The target is an RHS repeat domain-containing protein from Dyella jejuensis: LNLTTSYAYDADNNLIRVTDANGNVTQYVYDQANEKIFTIDPTGAVTQHGYDADGHLTTTRGYATVLTASQLSALGNDPTIAAVSADLTPGGSDSYQQSVYDADGQVVYAIDGLGLNVTQYTYNAGGQ

The starting binder is an antibody Fv: VH: QVQLQESGPGLVKPSETLSLTCAVSGYSNSSTALWGWIRQPPGKGLEWIGSIDFRGSAYYNPSLKSRVTISVDTSKNQFSLKLSSVTAADTAVYYCAGWNILQMSFENWGQGTLVTVSS VL: QSVLTQPPSVSAAPGQKVTISCSGSSSNIGGKDVSWYQQLPGTAPKRLIYDNNQRPSGIPDRFSGSKSGTSATLGITGLQTGDEADYYCGTLGGNFNAVFGGGTKLEIK

Structure prediction before any mutation:
């Protein structure tokens, strides 16, 4: 039998689930603006994304405590925002990344951890 | 900034259905992804009633679940509360509020509306 | 009875410091972040603290929060008469049950 990667979409054509050839499932959850706010990998690791009003990605939080197998099973094939939120276990070992943007929508600062590693970007008139 | 405003009748008779609407205006916090109803009987504390997301998935306080329906109308930027079979114990100030999923808290609150259940 | 337990009241003089406790369990505070809300007399609640210890923009740093185990604490220093209010802790329980503490009335004498 041939194993293939399969894809599932919501009514807005957002990709909500990928099942790879080995049967590993990655799931994605979207907000009302169709922005990806949760990624749930096959191990139950959840990454949460936050956005500004212009749709720029400002925050990524990786939860150190993964979802249990029972929690993953209970979420089903199209998990809701509330169901994922209720299963999360925030903790001090969570990873954080932040991006700060200028008025032109270009990243000016990238901030890792709890603000301990800051990278500053400078752009010329052509956005380079 | 998101702004929320409750509306509906301030007086409801016992055994009838309490019905409220929350209008959502202003914007644009993309992290506000659920909208909730919270009530407060006079002189008492806050009680979460339920919440709803933009897709219409609703979550209810188990103690009220059999009497509560929350719905959303995204075309009108409104969500609503219906609480059936009310008694005097349902007299309270009713608030609507926006839940920020990045900050896991009720970020924005309406001003509240008093609903009295009385003959 | 609230799932989250707060003292019914606390009191202090202007300029002093108070703490307000919020006790829960492993199914709520122990596994979820805590928020705090201020309700001035006759007004709607206003968020003071999120993620245990983070202040929204516009909240002065004399308001602080902390969490240890299954308990959370709101600290208020430099008390002012305008701080006289009810204070509620909040978090999630199971199955997206938002829960609030019973509330603590702060009296300024």
């Amino acid at each position: 039998l041939n194993l293939t990667t399969s894809y599932a979409y919501d009514a807005d054509n957002n990709l909500i689930r990928v099942t790879d050839a080995n049967g590993n499932v990655t799931q994605y959850v979207y907000d009302q603006a169709n922005e990806k706010i949760f990624t749930i990998d096959p191990t139950g690791a959840v990454t949460q994304h936050g956005y500004d009003a212009d749709g720029h990605l400002t925050t990524t939080r990786g939860y150190a405590t993964v979802l249990t197998a029972s929690q993953l099973s209970a979420l089903g094939n199209d998990p809701t925002i509330a169901a994922v939120s209720a299963d999360l276990t925030p903790g001090g070992s969570d990873s954080y990344q932040q991006s700060v943007y200028d008025a032109d929508g270009q990243v000016v600062y990238a901030i890792d951890g709890l603000g301990l590693n800051v990278t500053q970007y400078t752009y010329n008139a052509g956005g380079q | 900034q998101v702004q929320l405003q409750e509306s509906g009748p301030g007086l409801v008779k016992p055994s009838e259905t309490l019905s409220l609407t929350c209008a959502v205006s202003g914007y644009s916090n993309s992290s506000t992804a659920l909208w909730g109803w919270i009530r407060q009987p006079p002189g008492k504390g806050l009680e979460w009633i339920g919440s709803i997301d933009f897709r219409g998935s609703a979550y209810y306080n188990p103690s009220l679940k059999s009497r509560v329906t929350i719905s959303v109308d995204t075309s009108k930027n409104q969500f609503s509360l219906k609480l059936s079979s009310v008694t005097a114990a349902d007299t309270a100030v009713y608030y609507c509020a926006g839940w920020n999923i990045l900050q896991m808290s009720f970020e924005n609150w309406g001003q509240g509306t008093l609903v009295t259940v009385s003959s | 009875q609230s799932v989250l337990t707060q003292p019914p009241s606390v009191s202090a003089a202007p300029g002093q410091k108070v703490t307000i406790s919020c006790s829960g369990s492993s199914s709520n505070i122990g596994g979820k972040d805590v928020s705090w809300y201020q309700q001035l007399p006759g007004t709607a609640p206003k968020r003071l603290i999120y993620d245990n210890n983070q202040r929204p923009s516009g909240i002065p740093d004399r308001f602080s929060g902390s969490k240890s185990g299954t308990s959370a604490t709101l600290g208020i220093t430099g008390l002012q008469t305008g701080d006289e209010a009810d204070y509620y802790c909040g978090t999630l329980g199971g199955n997206f049950n938002a829960v609030f503490g019973g509330g603590t009335k702060l009296e300024i004498k």

HC and LC mark the binder's heavy and light chains, each numbered sequentially. All structures and effects on binding here are computational predictions, not measurements.

The site spans a target helix, neighboring strands and loops. HC A33, F54 and I101 gather around target I81 on the helix, while HC L102 lies against strand residues Q48 and G50. Salt bridges join HC R55 to target D78 and LC D33 to target R61. This design is the first baseline, and any mutant that improves on the baseline replaces it.

## Mutant 1: HC L34F, LC D51A

Together, HC L34F and LC D51A are likely detrimental to binding. In the baseline, HC L34 grazes target I81 and A82, and LC D51 grazes target R61. The mutant cannot be placed reliably, so crowding by the ring and lost charge attraction are only possible explanations.

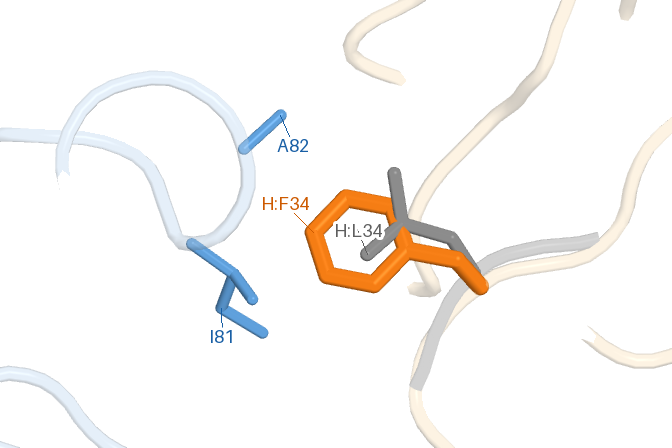
HC L34F overlaid on the baseline pose, with the old side chain gray, the new one orange, and target I81 and A82 blue. Each close-up shows one of several predicted models, with close polar atoms joined by dashes; the discussion ignores those that don't recur across predictions.

## Mutant 2: HC L102N

With HC L102N, the binder's hold is predicted to tighten greatly. This CDR-H3 leucine rests on target Q48 and G50, whereas asparagine only brushes Q48, H49, G50 and T59. Elsewhere, HC S30 gains a hydrogen bond to target E35. An amide may suit this partly polar surface, though such light contacts hardly explain so large a gain. This becomes the baseline.

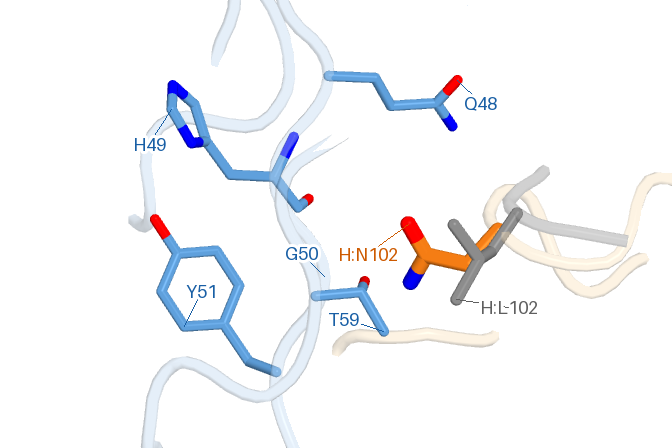
HC L102N beside target Q48, H49, G50, Y51 and T59.

## Mutant 3: HC N102G

The expected effect of HC N102G on affinity is strongly detrimental. No dependable pose emerges. Glycine has no side chain to offer the target around Q48, and may also make the loop too flexible.

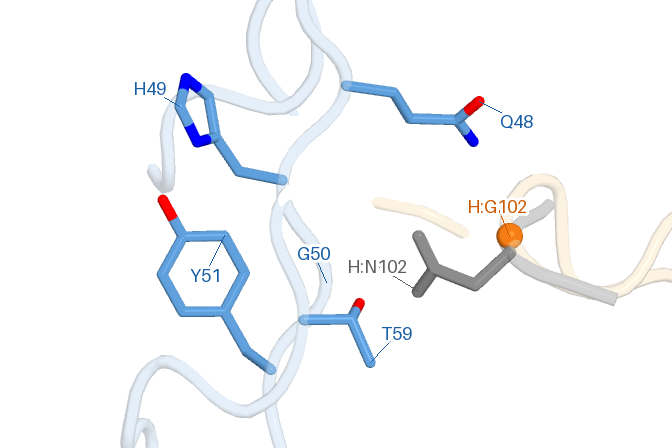
HC N102G overlaid on the baseline pose near target Q48 to Y51 and T59.

## Mutant 4: HC N102R

As a result of HC N102R, much predicted affinity is lost. Long, charged arginine may not fit where asparagine skims the target strands, but the binding geometry is too uncertain to tell.

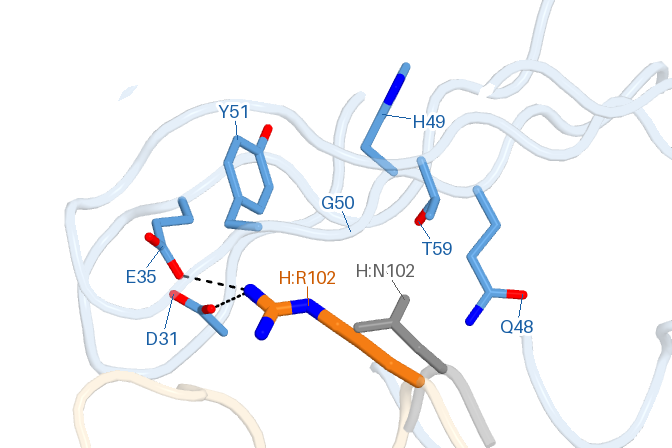
HC N102R with target D31, E35, Q48 to Y51 and T59.

## Mutant 5: HC S30H, HC R55N

The mutant carrying HC S30H and R55N is modelled as a badly compromised binder. Histidine keeps the hydrogen bond to target E35 and adds packing against A53 and G55, while its CDR-H1 neighbors also gain contacts. Asparagine, however, gives up arginine's salt bridge to target D78 and hydrogen bond to the P79 backbone. That loss plausibly outweighs the new packing, although the two effects cannot be separated.

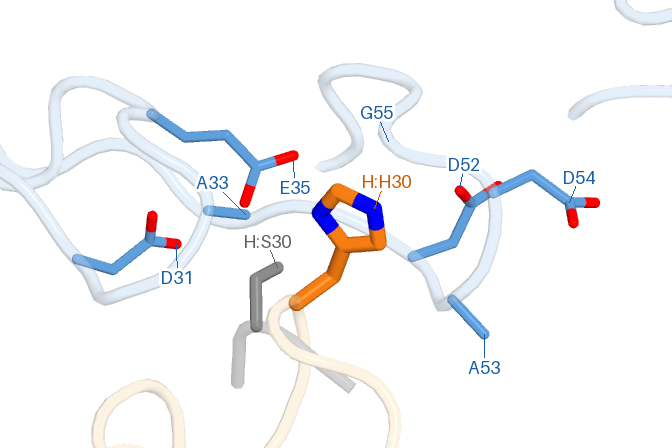
HC S30H among target residues including E35, A53 and G55.

## Mutant 6: HC N102T

Relative to the baseline, HC N102T is likely very detrimental to binding. Asparagine's light contacts give way to an uncertain pose. Threonine is also small and polar, so polarity alone seems insufficient, and its branching next to the backbone may suit the loop poorly.

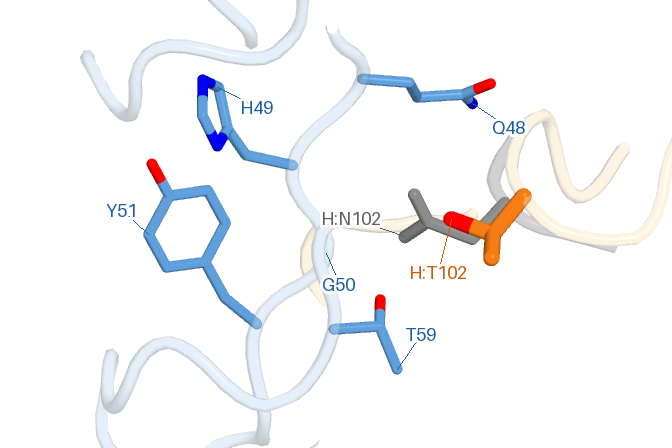
HC N102T beside target Q48 to Y51 and T59.

## Mutant 7: HC F54Y

Provided HC F54Y is present, the binder's hold is expected to tighten. The CDR-H2 ring still lies against target D31 and Q32, and now also meets I81 and hydrogen-bonds to the Y30 backbone. The added hydroxyl appears to supply a polar anchor at no cost in aromatic packing. HC F54Y joins L102N in the baseline.

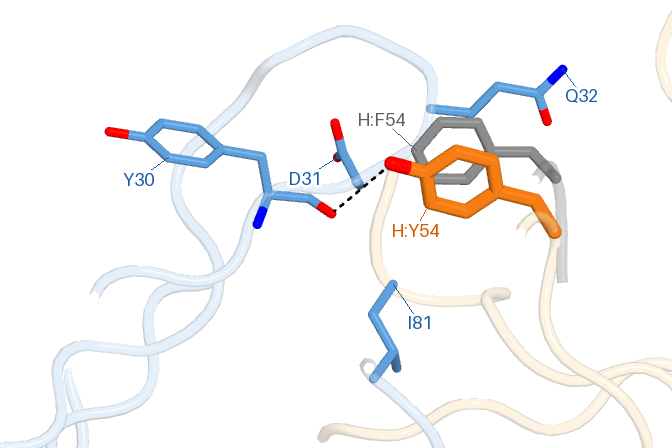
HC F54Y with target Y30, D31, Q32 and I81.

## Mutant 8: HC S30R

No appreciable effect on affinity is expected from HC S30R. Serine hydrogen-bonds to target D31 and E35, while arginine instead lies along Y51, D52 and A53, forming no salt bridge despite the nearby acids. The trade looks roughly even, and the baseline keeps serine.

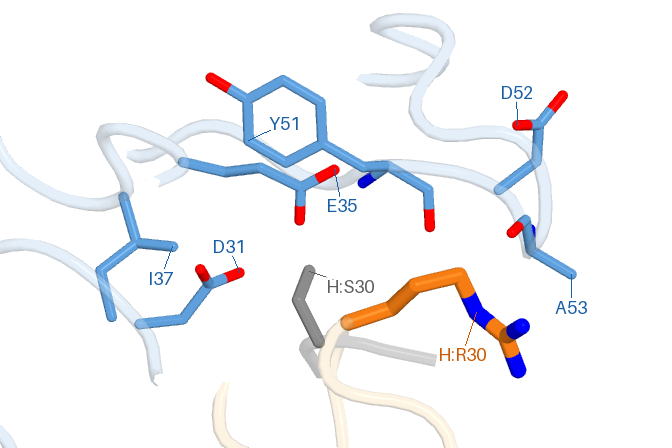
HC S30R near target D31, E35, I37 and Y51 to A53.

## Mutant 9: HC N102L, LC D33L

As a result of HC N102L and LC D33L, predicted affinity is gained. HC N102, which by now hydrogen-bonds to target Q48, reverts to a leucine that packs against Q48, T59 and R61. LC D33 has already lost its salt bridge in the baseline, and its replacement keeps the contact with target P90.

Elsewhere, HC S30 trades its bond to target E35 for one to the Y51 backbone, HC I101 reaches target F38, and LC K32 loses its bond to the target L88 backbone.

Why does leucine return successfully when removing it helped in mutant 2? Its surroundings now include HC Y54 and LC L33, and a nonpolar partner for target P90 may let the strands pack differently against CDR-H3. Neither substitution can be credited alone, and both enter the baseline.

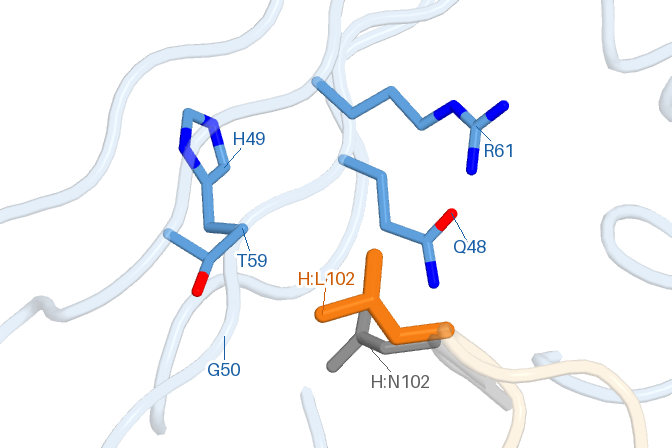
HC N102L with target Q48, H49, G50, T59 and R61.

## Mutant 10: HC R55N, HC Y59F

With HC R55N and Y59F, the design is computed to be a much weaker binder. Phenylalanine preserves tyrosine's packing against target A82 and A86 and adds A83. Asparagine again forfeits the bonds to target D78 and P79, and only just reaches T80. Framework residue HC T74 also leaves target Q32. Two large setbacks sharing HC R55N implicate it without isolating it.

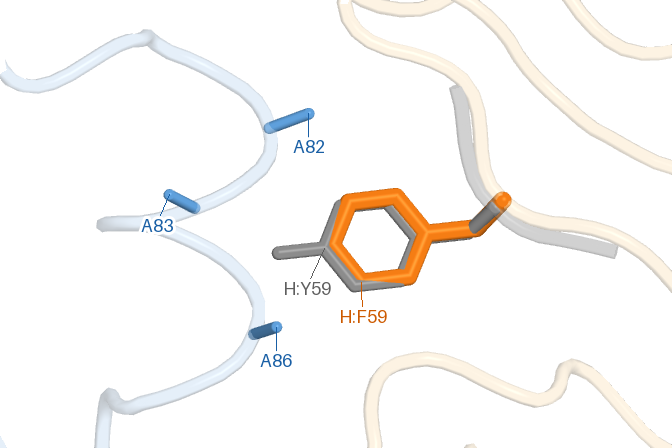
HC Y59F beside target A82, A83 and A86.

## Mutant 11: HC S57E

HC S57E is likely to harm binding severely. Glutamate still touches target T80 but loses serine's hydrogen bond to it, and HC D53 loses its bonds to the target I81 and A82 backbone. New hydrogen bonds from HC Y59 and LC K32 apparently do not compensate. A second carboxylate near HC D53 may disturb its grip on the start of the helix.

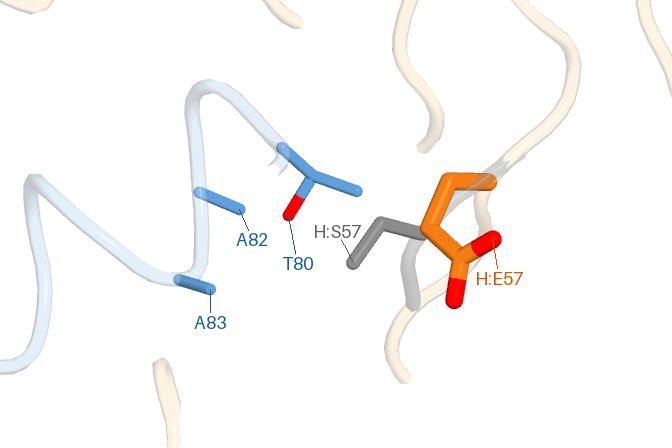
HC S57E near target T80, A82 and A83.

## Mutant 12: LC N97T

With LC N97T, the binder's hold is predicted to stay about the same. Neither side chain makes lasting contact with the target from this CDR-L3 position, which probably explains the indifference. The baseline is unchanged.

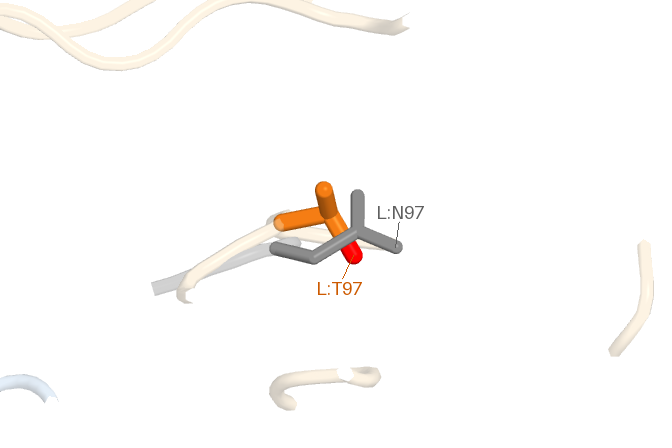
LC N97T, with no target residue close enough to draw.

## Mutant 13: HC Y59I

The expected effect of HC Y59I on affinity is negligible. Isoleucine retains contact with target A82 but not A86, so the ring and hydroxyl seem dispensable, adding to the suspicion on HC R55N in mutant 10. Tyrosine stays in the baseline.

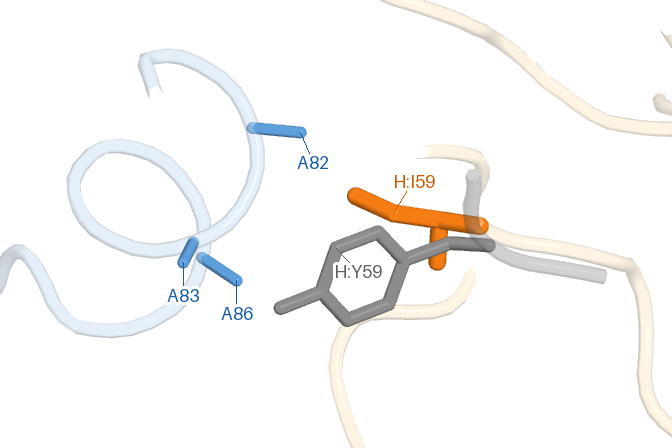
HC Y59I beside target A82, A83 and A86.

## Mutant 14: HC D53Y, HC Y54L

As a result of HC D53Y and Y54L, computed affinity falls sharply. In the baseline, HC D53 hydrogen-bonds to target T80 and the I81 and A82 backbone, a natural role for a carboxylate at a helix's exposed amino end. Bulky tyrosine is unlikely to copy this, and leucine lacks the hydroxyl that reaches target Y30. Without a trustworthy pose, either could be responsible.

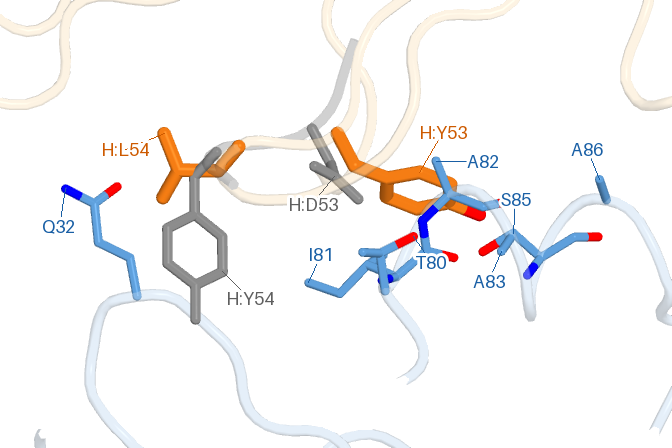
HC D53Y and Y54L overlaid on the baseline pose near target residues including Q32, T80, I81 and A82.

## Mutant 15: HC D53Y, HC L102V

The mutant combining HC D53Y and L102V is modelled as a far poorer binder. It again removes the aspartate that caps the helix. Valine, shorter than leucine and branched like threonine, may also fail to span target Q48, T59 and R61. The pose is unresolved, so neither explanation is confirmed.

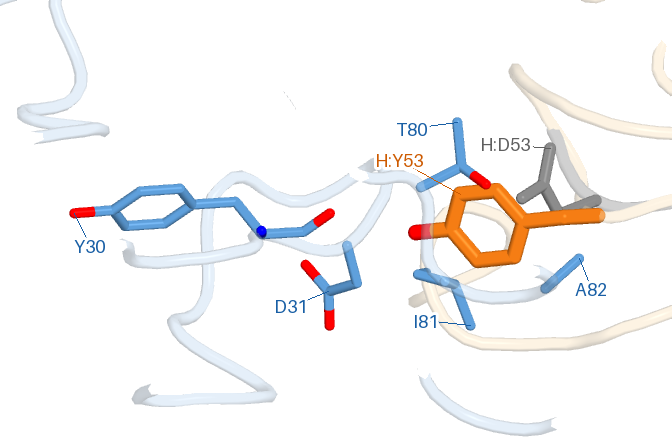
HC D53Y overlaid on the baseline pose near target Y30, D31 and T80 to A82.

## The resulting design

The best design overall is mutant 9: VH: QVQLQESGPGLVKPSETLSLTCAVSGYSNSSTALWGWIRQPPGKGLEWIGSIDYRGSAYYNPSLKSRVTISVDTSKNQFSLKLSSVTAADTAVYYCAGWNILQMSFENWGQGTLVTVSS VL: QSVLTQPPSVSAAPGQKVTISCSGSSSNIGGKLVSWYQQLPGTAPKRLIYDNNQRPSGIPDRFSGSKSGTSATLGITGLQTGDEADYYCGTLGGNFNAVFGGGTKLEIK

Because HC position 102 returns to leucine, only HC F54Y and LC D33L distinguish it from the start. Its predicted binding is far better, and its interface is modelled with confidence.

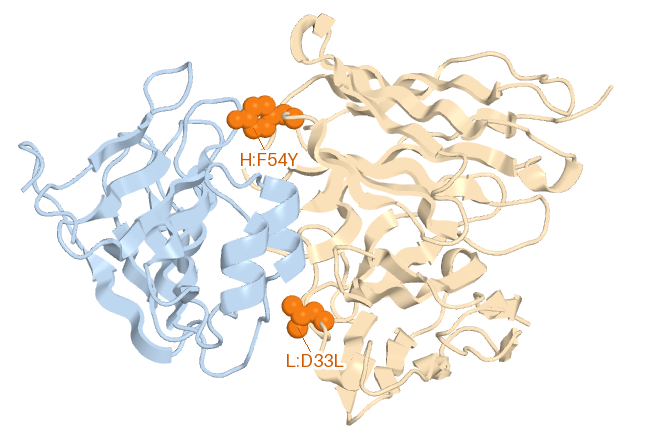
The final complex, with the target pale blue, the binder pale orange, and HC F54Y and LC D33L as orange spheres.

## What this target wants

The predictions favor a precise polar fit from CDR-H2: aspartate at HC 53 for the start of the target helix, tyrosine at HC 54 for packing and the target Y30 backbone, arginine at HC 55 for target D78, and a small serine at HC 57 for target T80. Nonpolar side chains complete the interface, with HC I101 on target F38 and I81, and HC M104 and LC L33 on target P90.

HC 102 favors asparagine or the similarly shaped leucine, depending on its surroundings. Glycine, arginine and threonine fare badly there, and valine is suspect. HC S30R, HC Y59I and LC N97T are tolerated without gain. The predictions argue against HC S57E and, on the evidence of paired substitutions only, against HC R55N, HC D53Y and the combination of HC L34F with LC D51A.